Scientist: The target is a GTP-binding protein from the Asgard archaea. Its binding site combines an exposed beta-strand edge with a neighboring patch of aromatic and aliphatic side chains, and the design is an 82-residue minibinder.

Target sequence: MSKIIAKVVFGGDGGVGKTTLIQRYLTGEFIDTTKITIGVGFYIHQMSYQGEDISLSVWDLGGQEQFKSMGIFDNYLKGAVVAVLMFDLTRALSIKGLETWHNFIDKEADTKIIIVGGKSDLPRDPLITEEIIKEAIKKYDAIRYIETSSANGLGVDLVFNEIARIALGKISDD

Starting binder sequence: SPRPPRTIIVFFNEEELREVSRMSDAELEAWARRIVDEQLREQGLPDDPAANEEDFGEFMATAKEIRDIYREYFERLRRRNQ

How do they fit together?

Colleague: All structures and binding outcomes here are computational estimates, with none measured. The binder's first strand pairs with the target's edge through backbone hydrogen bonds to V40, F42, I44 and Q46. The binder's third helix runs from target K3, across F42 and W59, to the patch around F67, I72 and Y76. Each mutant is compared with the parent sequence, meaning the best design so far.

Scientist: What does Y70F do in the binder's third helix?

Colleague: It is computed to be neutral, so Y70 stays. Both rings rest against target F67 and I72, but phenylalanine gives up the hydrogen bond and packing with target Y76. Those interactions appear to offer little net benefit in this background.

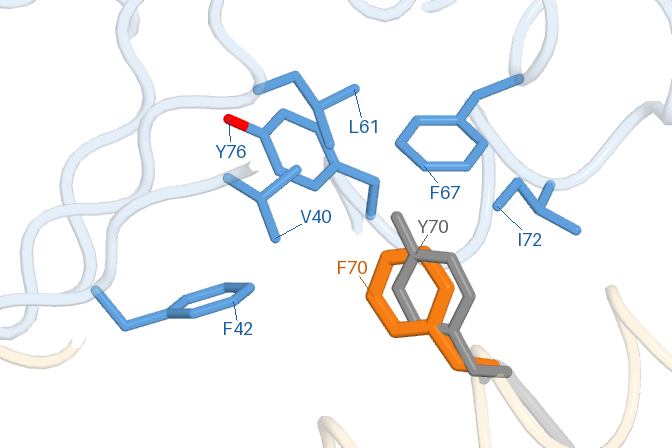
Y70F near target F67, I72 and Y76, with the old side chain gray, the new one orange and target residues blue. Only one of the repeated predictions is pictured each time, with dashes for its possible hydrogen bonds; the text goes by what most predictions agree on, which may be fewer bonds.

Scientist: And F11H, on the pairing strand?

Colleague: The prediction is essentially unchanged, and the substitution is not kept. Phenylalanine lies against target T19, G41 and Y43. The smaller, more polar histidine loses T19 but hydrogen-bonds to Y43, plausibly an even trade.

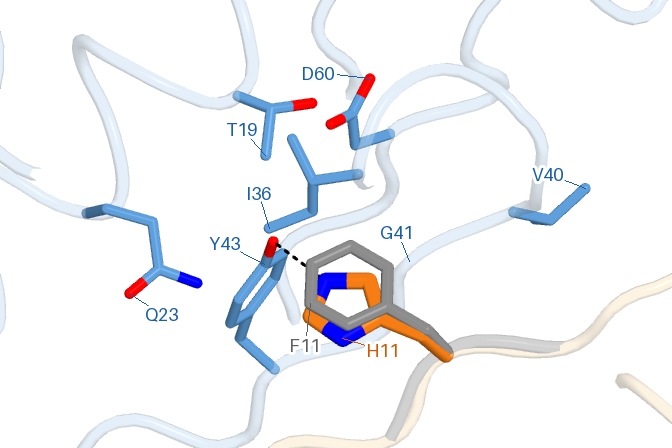
F11H beside target T19, G41 and Y43.

Scientist: What about V10M/F11H/F12L/E14L?

Colleague: That combination is computed to be favorable and becomes the parent sequence. M10 keeps valine's backbone pairing and side-chain contact with target F42. H11 exchanges contacts with target T19 and G41 for hydrogen bonds to Q23 and Y43. L12 retains the backbone bond to target V40 but loses contact with F42. In the first helix, L14 grazes target Q66, where glutamate had no steady partner. No single substitution can take the credit.

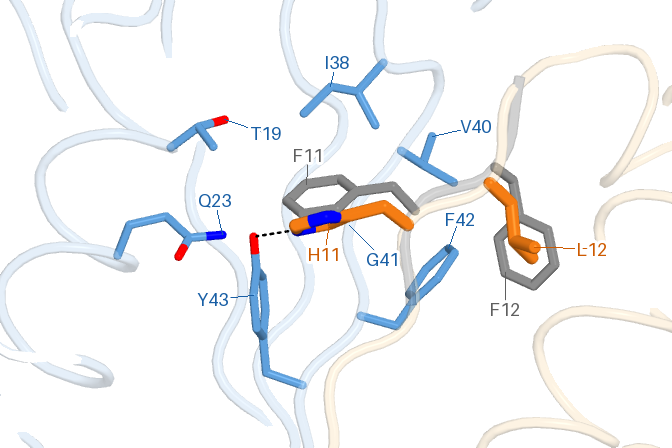
F11H and F12L among target Q23, V40, F42 and Y43.

Scientist: How does R80F fare, near the binder's C-terminus?

Colleague: It comes out neutral, leaving R80 in place. Arginine only brushes target M70, and phenylalanine finds no lasting contact. A larger hydrophobic surface probably adds little with nothing to cover.

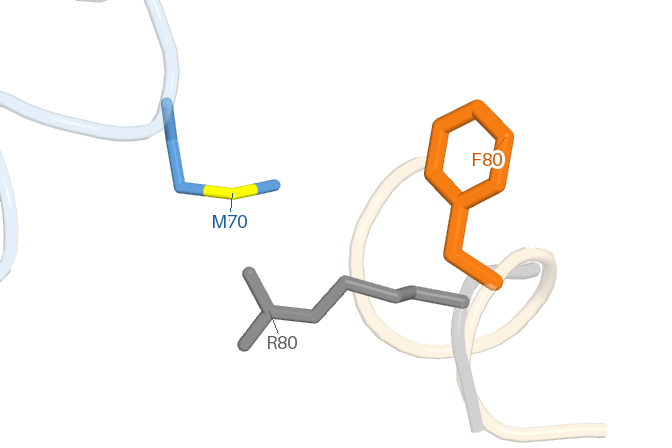
R80F with target M70.

Scientist: What happens with N13L, at the end of the strand?

Colleague: This mutant is computed to be unfavorable and is dropped. Asparagine skims target G39, while leucine skims I38. Such faint contacts do not explain the decline.

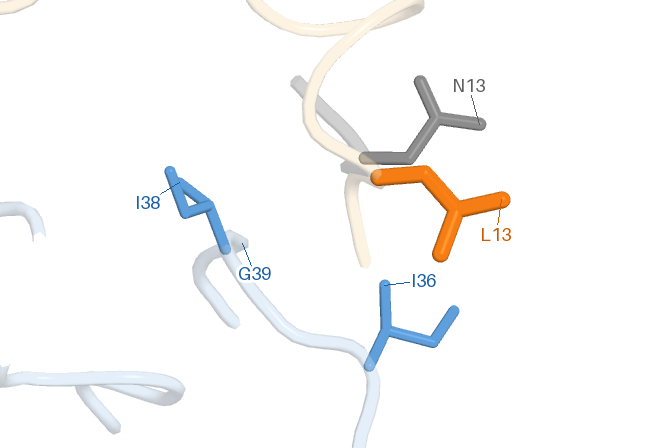
N13L near target I36, I38 and G39.

Scientist: And D55V, in the third helix?

Colleague: The computed effect is favorable, so V55 is carried forward. Aspartate hydrogen-bonds to target Q46, whereas valine nestles against both I44 and Q46. Elsewhere, binder I9, E58 and A63 gain contacts with target L26, I44 and F42, respectively. A compact nonpolar group may suit the surface beside target I44 better than a carboxylate, which is costly to remove from water.

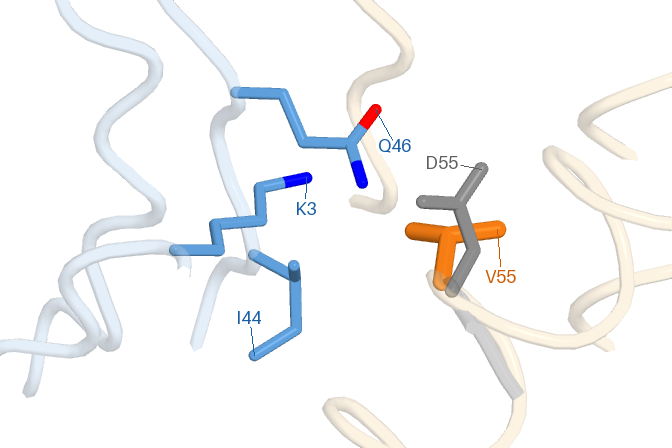
D55V beside target K3, I44 and Q46.

Scientist: Farther along that helix, what does T62L do?

Colleague: It makes no appreciable computed difference, and T62 remains. Leucine keeps threonine's contacts with target F42 and W59 and adds I44, but cannot hydrogen-bond to S57. Binder V55 and F59 also lose contacts while I69 and Y70 gain them, so the changes may cancel.

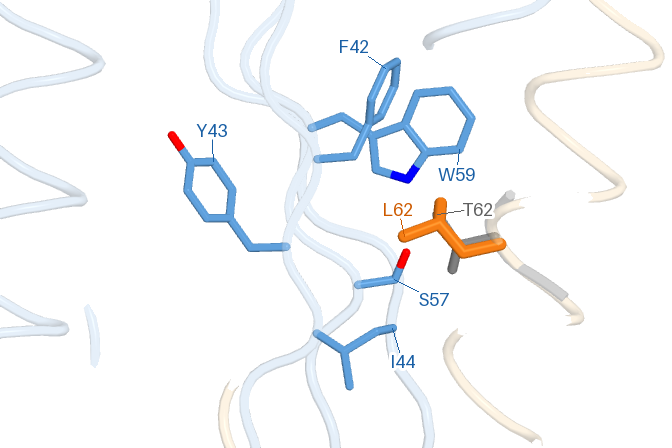
T62L among target F42, I44, S57 and W59.

Scientist: How about I69L?

Colleague: That is computed to be neutral and is not adopted. Both isomers touch target I72 and N75, with leucine trading W59 for Y76. The position seems to accept either aliphatic shape.

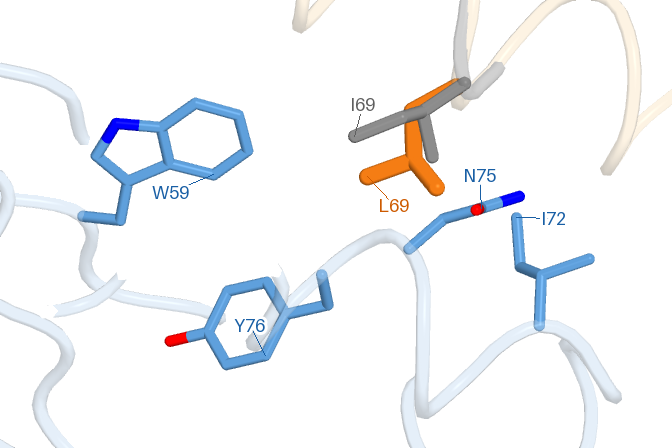
I69L with target W59, I72, N75 and Y76.

Scientist: Back on the strand, what comes of I8F?

Colleague: The result is unfavorable in the calculation, so I8 stays. The backbone bond to target I44 survives, but the ring adds no steady contact. Binder I9 loses target L26, and binder F59 and A63 lose target F42. The extra bulk may disturb how strand and helix sit together.

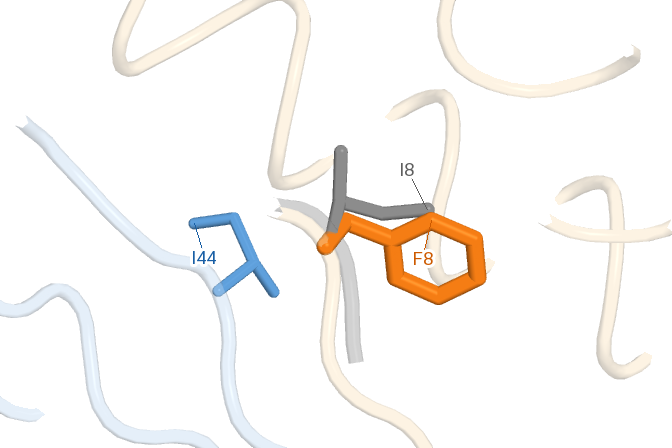
I8F next to target I44.

Scientist: And R6M, at the start of the strand?

Colleague: It is computed to be unfavorable, and R6 is retained. Methionine preserves the backbone bond to target Q46 and adds side-chain contact there. However, binder E58 loses its salt bridge to target K3, and binder I9 and A63 lose packing. These losses may outweigh new contacts with target Y76, though the local change offers no clear cause.

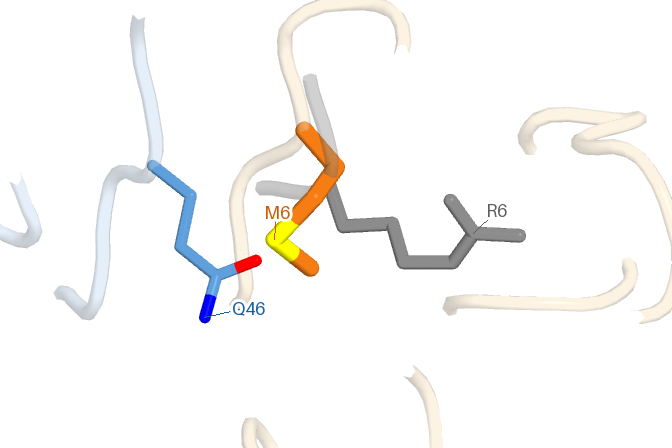
R6M next to target Q46.

Scientist: What does Y70F do in the current parent sequence?

Colleague: Here it is computed to be favorable, and F70 is kept. Tyrosine in this background touches target F67 and I72 without a hydrogen bond to Y76. Phenylalanine holds those contacts and adds target L61 and Y76, while binder L14 gains a backbone bond to target I38. Removing a hydroxyl that lacks a target partner may let the ring settle better. In the starting design that hydroxyl has a partner, which could explain the different outcomes.

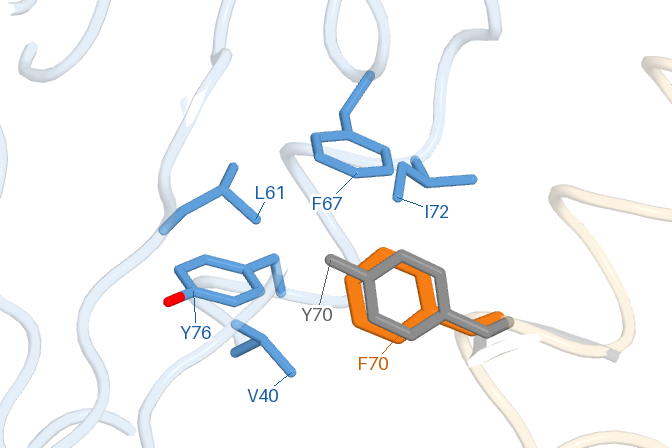
Y70F among target L61, F67, I72 and Y76.

Scientist: How does V55Y compare?

Colleague: It is computed to be strongly unfavorable, so valine stays. Tyrosine still meets target I44 and Q46 and even hydrogen-bonds to the I44 backbone. Contacts shift elsewhere, however: some form, while binder L12, L17 and E58 lose target V40, F67 and I44, respectively. The large ring probably fits only by shifting the binder.

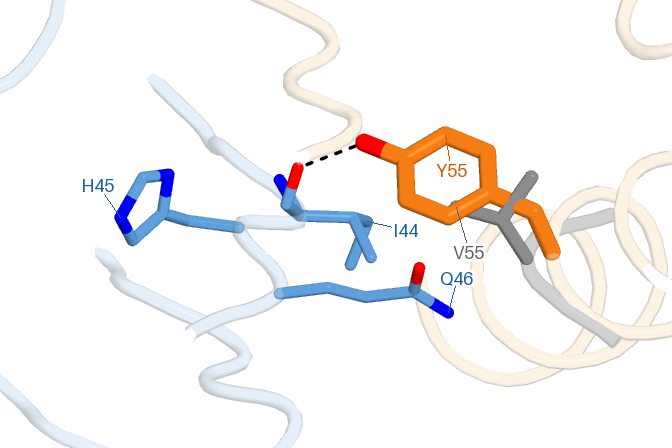
V55Y beside target I44, H45 and Q46.

Scientist: And its neighbor, E54T?

Colleague: The prediction is level with the parent sequence, which keeps E54. Threonine loses the salt bridge to target K3 but still leans against that lysine, suggesting that the charge pair contributes little.

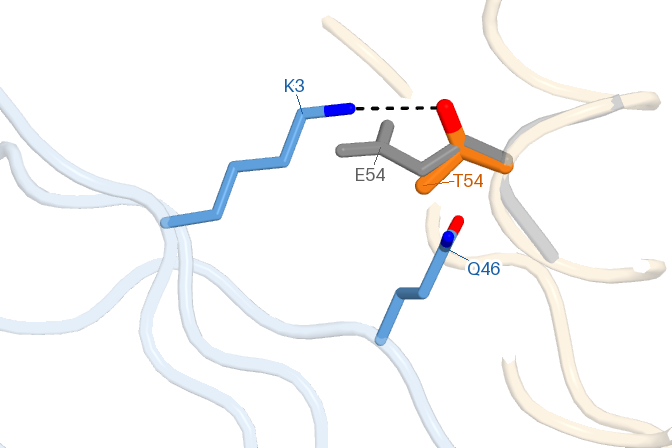
E54T near target K3 and Q46.

Scientist: What does I9K do on the strand?

Colleague: Its computed effect is neutral, and I9 remains. Lysine lies against target Y43 as isoleucine does, presumably using its hydrocarbon stem. Binder H11 loses its hold on Y43 but gains target V40, part of a rearrangement with no evident net cost.

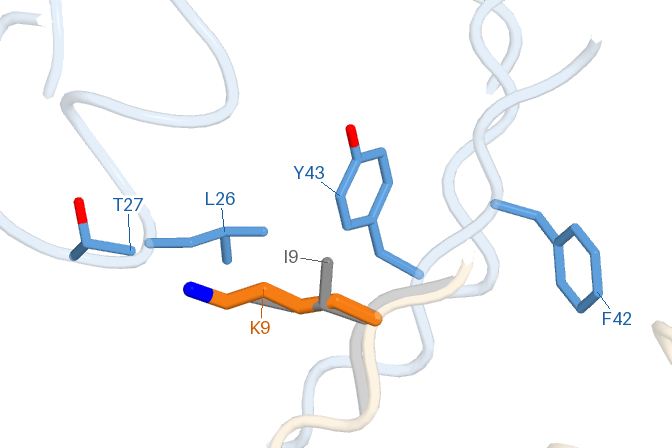
I9K with target L26, T27 and Y43.

Scientist: What about I8V/E54L/F70Y/L77M?

Colleague: Together they are computed to be highly unfavorable, and none is kept. V8 maintains the backbone bond to target I44, L54 loses the salt bridge to target K3, and M77 loses a marginal touch on target M70. Y70 hydrogen-bonds to target Y76 but no longer reaches L61, and binder L14 loses its backbone bond to target I38. Reversing Y70F may contribute, but its share cannot be separated.

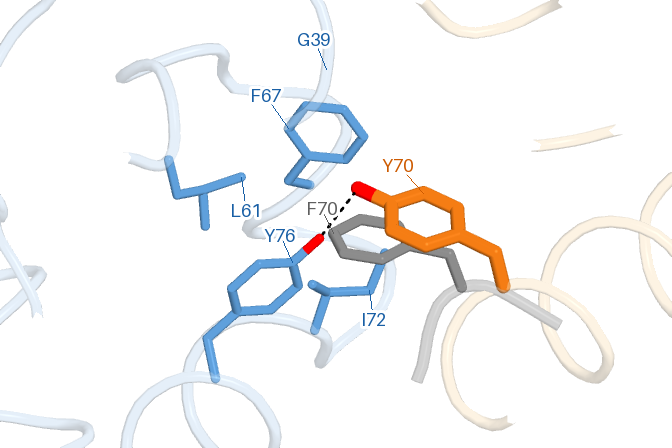
F70Y among target L61, F67, I72 and Y76.

Scientist: And I8V/M10L/H11Y/L12F, all on the strand?

Colleague: This set is computed to be very unfavorable and is discarded. All four positions keep their backbone pairing, and F12 covers target V40 and F42 as leucine does. But L10 loses methionine's side-chain contact with target F42, and Y11 leaves target Y43 for G39 and V40. Binder L14, L17 and F59 also lose interactions. Strand pairing alone seems insufficient, though no individual substitution can be blamed.

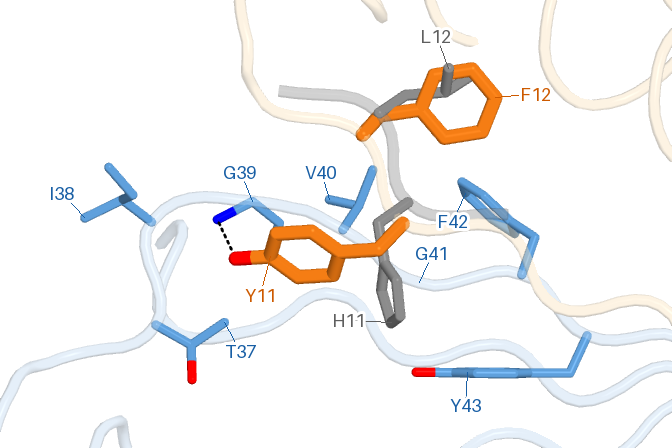
H11Y and L12F along target G39, V40, F42 and Y43.

Scientist: What is the effect of F70L?

Colleague: Leucine is computed to be unfavorable, so F70 stays. Phenylalanine reaches target L61, F67, I72 and Y76, while leucine holds none of them steadily. This pocket appears to need the reach of a ring as well as hydrophobicity.

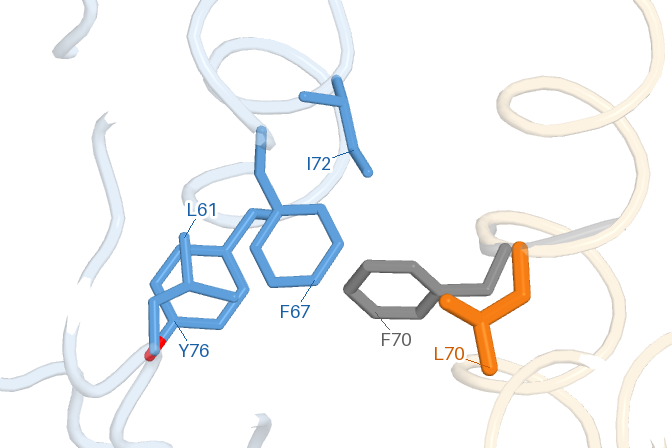
F70L with target L61, F67, I72 and Y76.

Scientist: How does N13S fare?

Colleague: It is neutral by computation, and N13 is retained. Asparagine lightly touches target T37, I38 and G39, and serine still grazes I38 and G39. Given the leucine result, a small polar residue may better suit this junction between binder strand and helix.

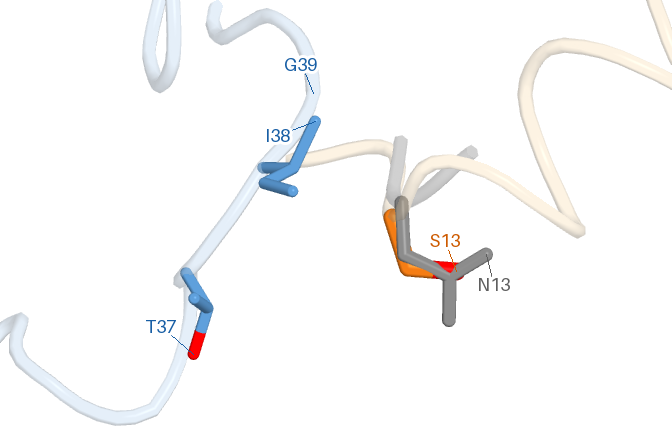
N13S near target T37, I38 and G39.

Scientist: Which design ranks best overall?

Colleague: The one carrying V10M/F11H/F12L/E14L/D55V/Y70F. Its binding is computed to be far more favorable than the starting design's, and its interface is predicted with confidence.

Its sequence is: SPRPPRTIIMHLNLEELREVSRMSDAELEAWARRIVDEQLREQGLPDDPAANEEVFGEFMATAKEIRDIFREYFERLRRRNQ

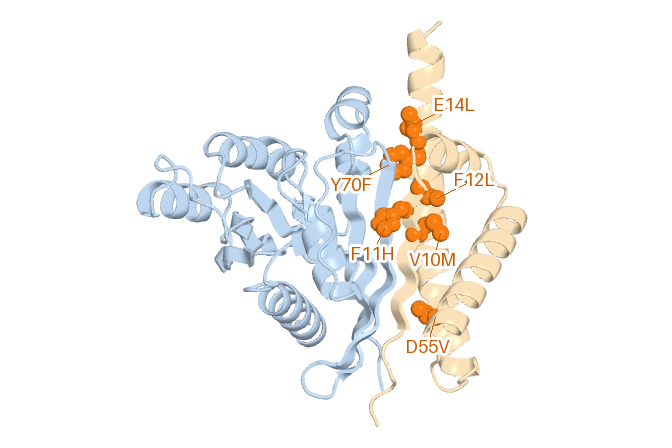
The whole final complex, with the target pale blue, the binder pale orange and side chains that differ from the start as orange spheres.

Scientist: So what does this target want from a binder?

Colleague: The predictions favor backbone pairing from binder positions 6, 8, 10, 12 and 14 along the target edge from Q46 to I38. The preferred side chains are R6 and I8, with nonpolar M10, L12 and L14 covering target F42, V40 and I38, and H11 meeting target Y43. Support for those last four comes as a group.

On the third helix, they favor a compact nonpolar residue at 55 against target I44, and phenylalanine at 70 in the target pocket of L61, F67, I72 and Y76, although its edge over tyrosine depends on the background. Binder F59, I66, I69 and Y73 complete the hydrophobic face. Positions 9, 54, 62, 69 and 80 tolerate the single substitutions described, without predicted gain.

The predictions argue against bulky aromatics at binder positions 8 and 55, methionine at 6, and leucine at 13 or 70. They favor side chains that fit their own spot while leaving strand and helix seated together, since an added hydrogen bond can come with a poorer fit overall.